Side-chain replacements in a nanobody against a GntR regulator

The starting design is a nanobody modelled against a GntR-family transcriptional regulator from Actinomycetes, on a patch of loops and helices.

Target sequence: MSLAIRIRDEDPTPPYEQLRAQIATAIVTGQLATGTRIPPVRQLARDLGVATGTVARAYKELEQAGLVSTGRGAGTRVTGTASTTSPDPLDALAEDFVARARALGSPDEAIREAVTSQLT

Starting nanobody: QVQLQESGGGLVQPGGSLRLSCAASGFTNPFDADNWVRQAPGEGREWVSSIIGYLGKPYYADSVKGRFTIARDNVKNTLYLLMDSLKSDDTAVYYCARLQGFDYGDPSYYDSWGQGTQVTVSS

Numbering runs sequentially along each chain, not by an antibody scheme. In the binder's CDR1, N29 hydrogen-bonds to the backbone of target R37, P30 rests on target L3 and L32, and F31 sits among target L3, I5, L32, I38 and P39. In CDR2, Y54 pairs backbones with target I5, and L55 lies against target D47 and L48. In CDR3, F102 meets target P40 and Q43.

All structures and outcomes here are computed, not measured. Each trial makes replacements in the template, meaning the best binder so far.

Problem 1. What verdict would you give P30L for binding the target?

Solution. Unfavourable; predicted binding goes down. Proline touches target L3 and L32, whereas the leucine variant cannot be placed reliably, leaving no contacts to explain the result. The starting design remains the template.

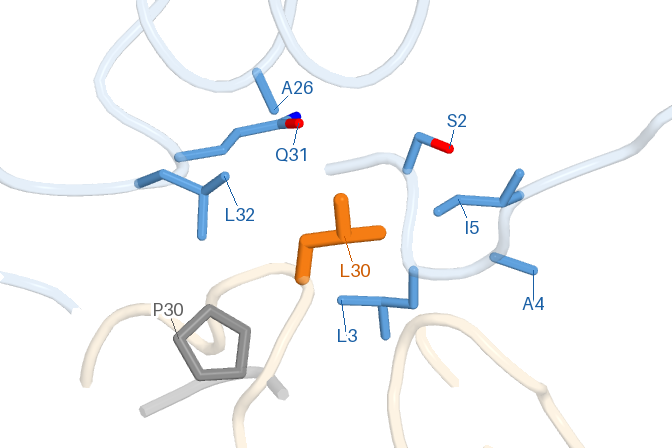
P30L near target L3, A4, I5 and L32, with the old side chain gray, the new one orange and target residues blue. The close-ups each come from a single predicted structure, whose polar contacts are dashed; the text follows the consensus of the predictions, so the two can differ.

Problem 2. How does L55I/F102G change affinity for the target?

Solution. It is predicted to raise it. Isoleucine keeps the contact with target D47 but not L48, while glycine gives up the ring's contact with target P40 and only grazes Q43. These losses do not explain the gain, and neither replacement can be credited alone. Both enter the template.

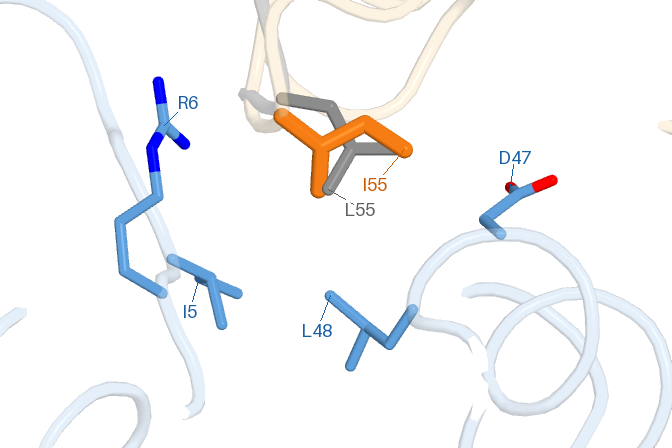
L55I beside target D47 and L48.

Problem 3. Is the F31R/D32E variant expected to keep, gain or lose binding?

Solution. It is expected to lose a great deal. Binder F31 occupies a hydrophobic patch and binder D32 forms a salt bridge with target R37, but the variant finds no dependable placement. Burying arginine's charge is a plausible cause, though D32E may contribute. Neither is kept.

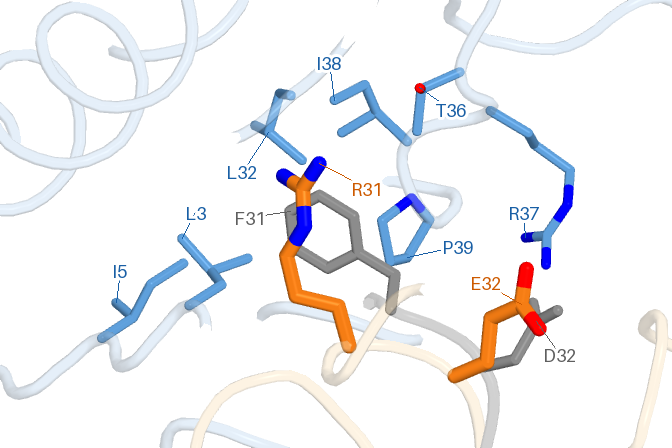
F31R/D32E laid onto the template's pose, near target I5, L32, R37 and I38.

Problem 4. Is binding to the target enhanced by I55Y?

Solution. No, predicted binding is greatly diminished. Isoleucine lies against target D47; with tyrosine, the arrangement of the complex becomes uncertain. The large ring may not fit here, and the template keeps I55.

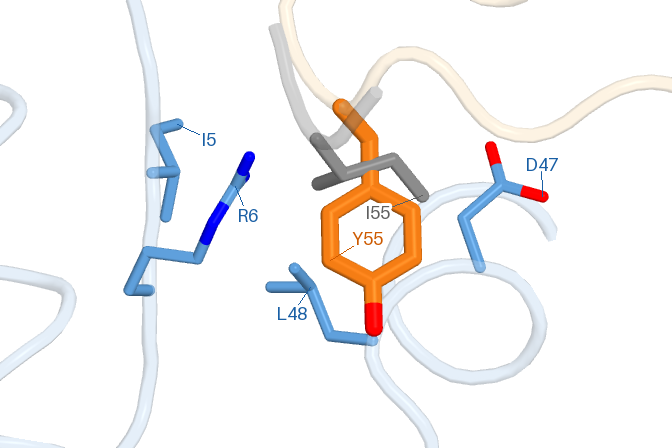
I55Y with target I5, R6, D47 and L48.

Problem 5. What verdict would you give G53L?

Solution. Unfavourable; modelled binding falls. Both glycine and leucine merely brush target L3. Elsewhere, binder Y54 loses a backbone hydrogen bond to target R6, and binder Q100 trades packing against target R37 for a backbone hydrogen bond. The added side chain may distort CDR2 while offering little new contact, and G53 stays.

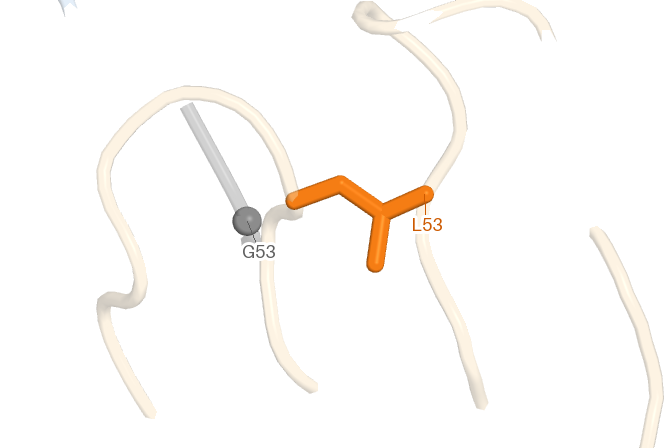
G53L, with no target residue near enough to be drawn.

Problem 6. How does Q100D change affinity?

Solution. The prediction leaves it about unchanged. Glutamine rests against target R37, and aspartate forms a salt bridge with it instead. The attraction may be offset by the cost of stripping water from both charges. The template retains Q100.

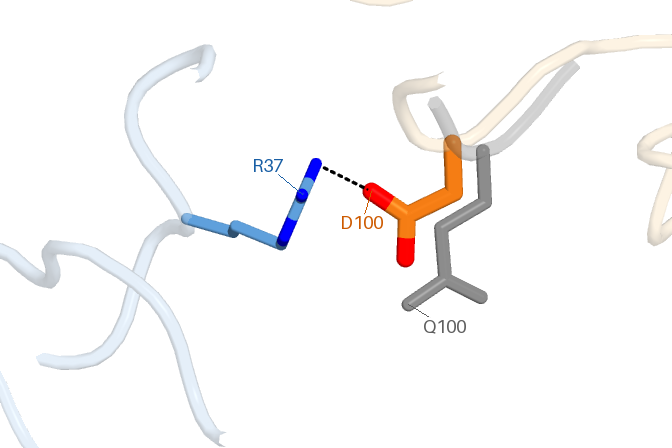
Q100D next to target R37.

Problem 7. Would you expect F31L to keep, gain or lose binding?

Solution. It is predicted to lose binding. Phenylalanine spans target L3, I5, L32, I38 and P39, while the leucine variant has no clear docking position. Hydrophobicity alone seems insufficient, suggesting that the ring's size and flat shape matter. F31 stays.

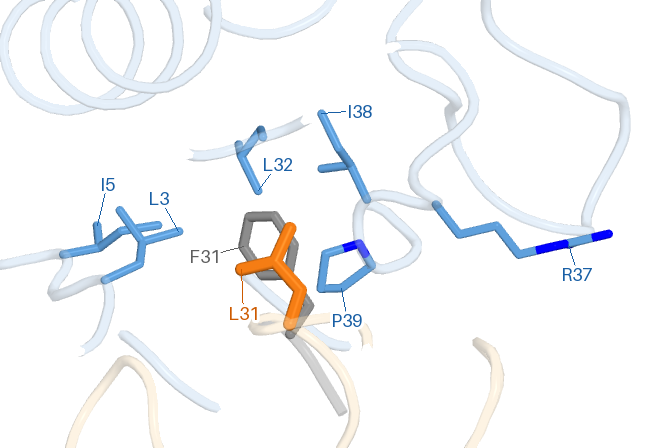
F31L among target L3, I5, L32, I38 and P39.

Problem 8. Is binding enhanced by P30L on the template carrying L55I/F102G?

Solution. Yes, predicted binding is enhanced. Leucine keeps proline's contacts with target L3 and L32, adds A4 and I5, and forms a backbone-to-backbone hydrogen bond with target Q31. Its longer reach and the backbone NH that proline lacks may both help.

The binder also shifts: its N29 switches hydrogen-bond partner from the backbone of target R37 to that of A33, and its F31 and Y54 leave target L3. The same replacement fares worse in trial 1, so its effect depends on the rest of the binder. L30 joins the template.

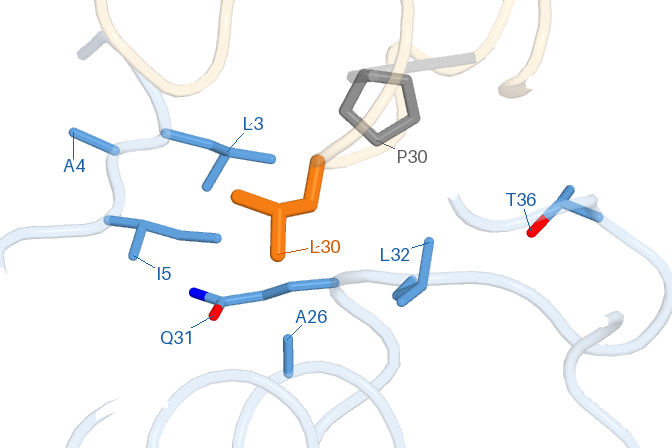
P30L with target L3, A4, I5, Q31 and L32.

Problem 9. What is your verdict on F31V?

Solution. Strongly unfavourable; computed binding drops sharply. The ring now contacts target I5, I23, L32, I38, P39 and L44, and the valine variant cannot be positioned with confidence. A short, branched side chain probably leaves this hydrophobic pocket underfilled. The template is unchanged.

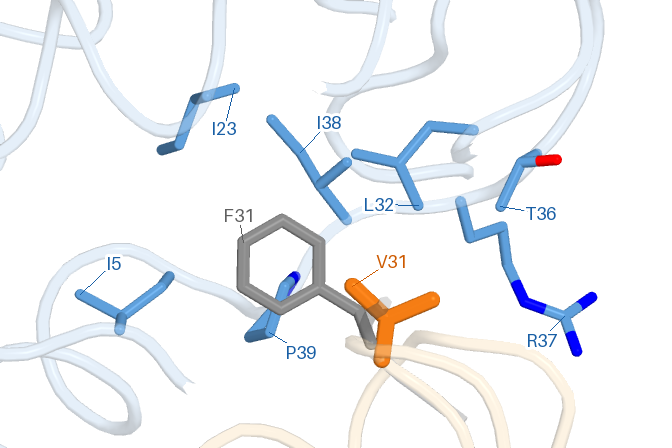
F31V among target I5, I23, L32, I38 and P39.

Problem 10. How does Y59H change affinity for the target?

Solution. Predicted affinity stays about level. Tyrosine hydrogen-bonds to target D47, whereas histidine makes no lasting contact, and binder L30 also loses touch with target A4. These interactions appear dispensable here, but with no gain the template keeps Y59.

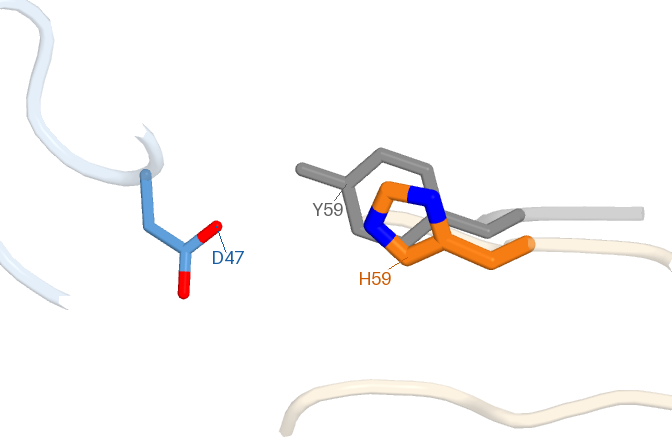
Y59H near target D47.

Problem 11. Should N29G/Y54F keep, gain or lose binding?

Solution. It is expected to lose binding. Glycine gives up asparagine's contact with target L32 and its hydrogen bond to the target A33 backbone. Phenylalanine touches target I5 and L48, but lacks tyrosine's hydrogen bonds to target I5 and D47 and its contacts with P39 and L44. Binder L30 also loses its backbone bond to target Q31. New interactions, including binder K57 with the target R46 backbone, apparently do not compensate. Neither replacement can be blamed alone, and neither is kept.

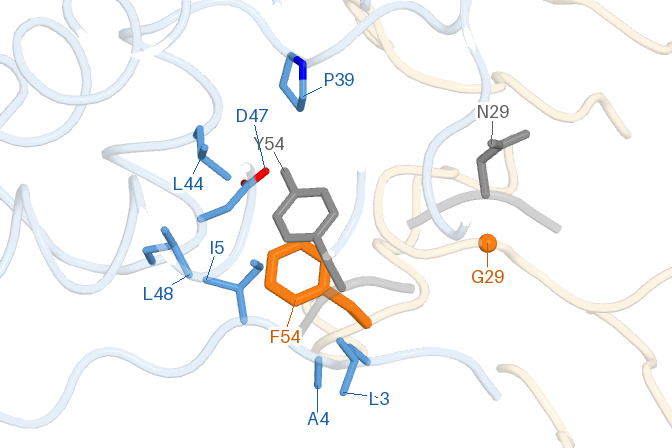
N29G/Y54F with target I5, P39, L44, D47 and L48.

Problem 12. Does F31W/Y59N enhance binding?

Solution. No, modelled binding is greatly diminished. In the template, F31 fills the hydrophobic pocket and Y59 bonds to target D47; the variant yields no trustworthy complex. Since losing that bond is tolerated in trial 10, tryptophan's bulk is the likelier cause, although it is not tested alone. The template stands.

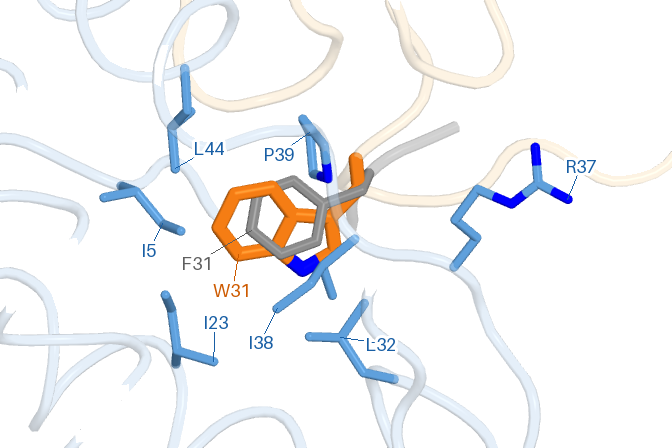
F31W among target I5, I23, L32, I38, P39 and L44.

Problem 13. What verdict would you give Y104S?

Solution. Unfavourable; predicted binding declines. Tyrosine lies along target Q43 and D47 and hydrogen-bonds to D47. Serine makes no persistent contact, probably because it is too short to reach this helix, and a new contact between binder Q100 and target T36 does not make up the difference. Y104 stays.

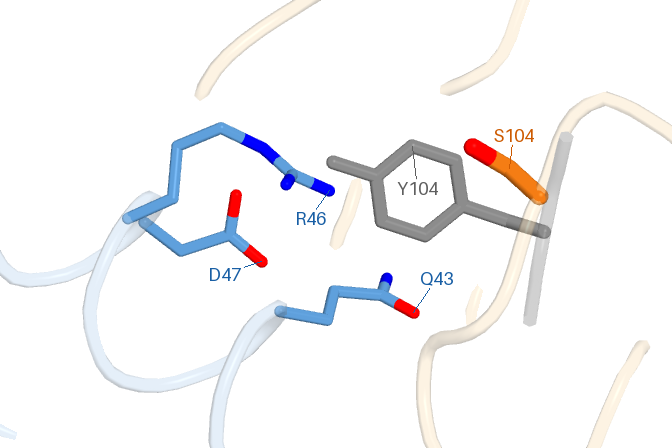
Y104S beside target Q43, R46 and D47.

Problem 14. What does I55N do to affinity?

Solution. It is predicted to raise it greatly. Isoleucine simply leans on target D47, whereas asparagine hydrogen-bonds to its backbone, suggesting that a compact polar group suits this helix end. CDR3 also engages: binder G102 pairs backbones with target R37, and binder D103 touches target P40 and hydrogen-bonds to target Q43. These gains seem to outweigh lost CDR1 contacts, including that of F31 with target L44. N55 enters the template.

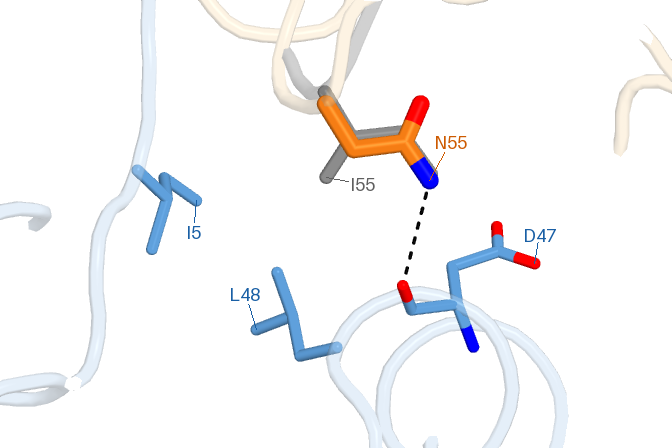
I55N with target I5, D47 and L48.

Problem 15. With N55 in the template, is F31V expected to keep, gain or lose binding?

Solution. A large loss is predicted again. Phenylalanine contacts target I5, I23, L32, I38 and P39, while valine leaves the binder's placement unresolved. The new hydrogen bonds elsewhere apparently cannot substitute for the ring, so F31 remains.

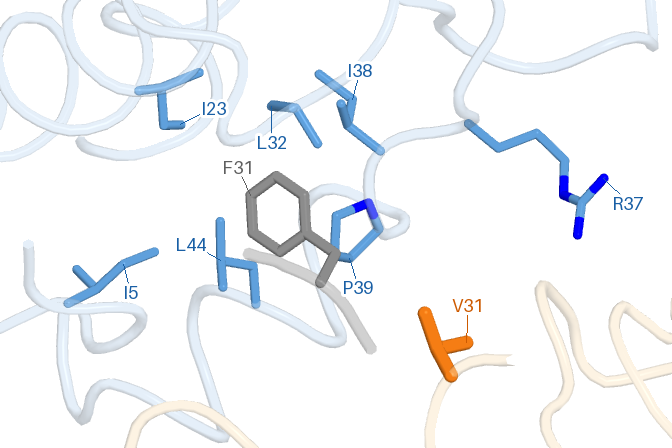
F31V laid onto the template's pose, among target I5, I23, L32, I38 and P39.

Problem 16. Is binding to the target enhanced by I52L?

Solution. Yes, computed binding is enhanced. Isoleucine has no consistent target contact, but leucine reaches target D47, perhaps because it branches farther from the backbone. Binder F31 regains target L44, while binder Y54 lets go of target P39 and D47, including its hydrogen bond to the latter. L52 is carried forward.

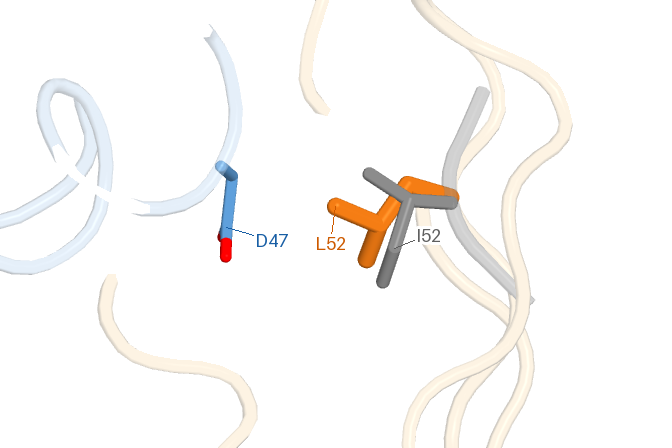
I52L next to target D47.

The best design overall carries P30L/I52L/L55N/F102G relative to the start. It is predicted to bind far better, and its interface is modelled with confidence.

Final nanobody: QVQLQESGGGLVQPGGSLRLSCAASGFTNLFDADNWVRQAPGEGREWVSSILGYNGKPYYADSVKGRFTIARDNVKNTLYLLMDSLKSDDTAVYYCARLQGGDYGDPSYYDSWGQGTQVTVSS

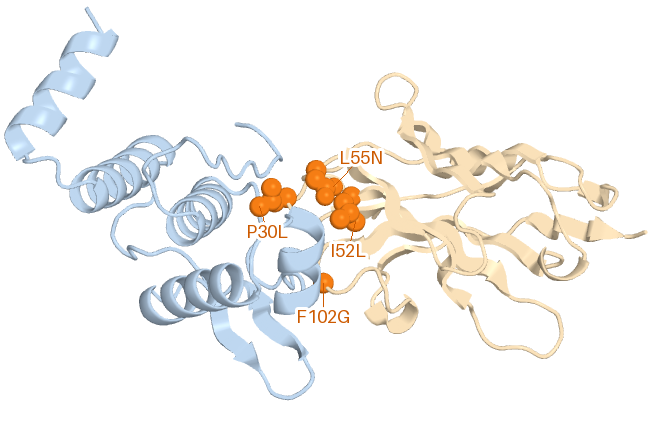
The whole final complex, with the target pale blue, the binder pale orange and side chains that differ from the start as orange spheres.

Against this target, the predictions favour a hydrophobic anchor in CDR1. Binder position 31 calls for phenylalanine, set among target I5, I23, L32, I38, P39 and L44. Leucine at binder position 30 extends that surface and pairs backbones with target Q31, though it helps only in the trial with L55I/F102G present.

Around the target helix bearing D47, they favour binder L52, a long side chain like that of binder Y104, and a small polar asparagine at binder position 55, although its hydrogen bond is not evident in the final complex. Binder Y54 and G102 pair backbones with target I5 and R37, and binder N29 bonds to the target A33 backbone, but none of these is tested alone. Binder positions 59 and 100 tolerate the single replacements tried.

In the binder, the predictions argue against smaller aliphatic residues at 31, and probably charged or bulkier ones too, as well as leucine at 53, tyrosine at 55, serine at 104 and the N29G/Y54F pair.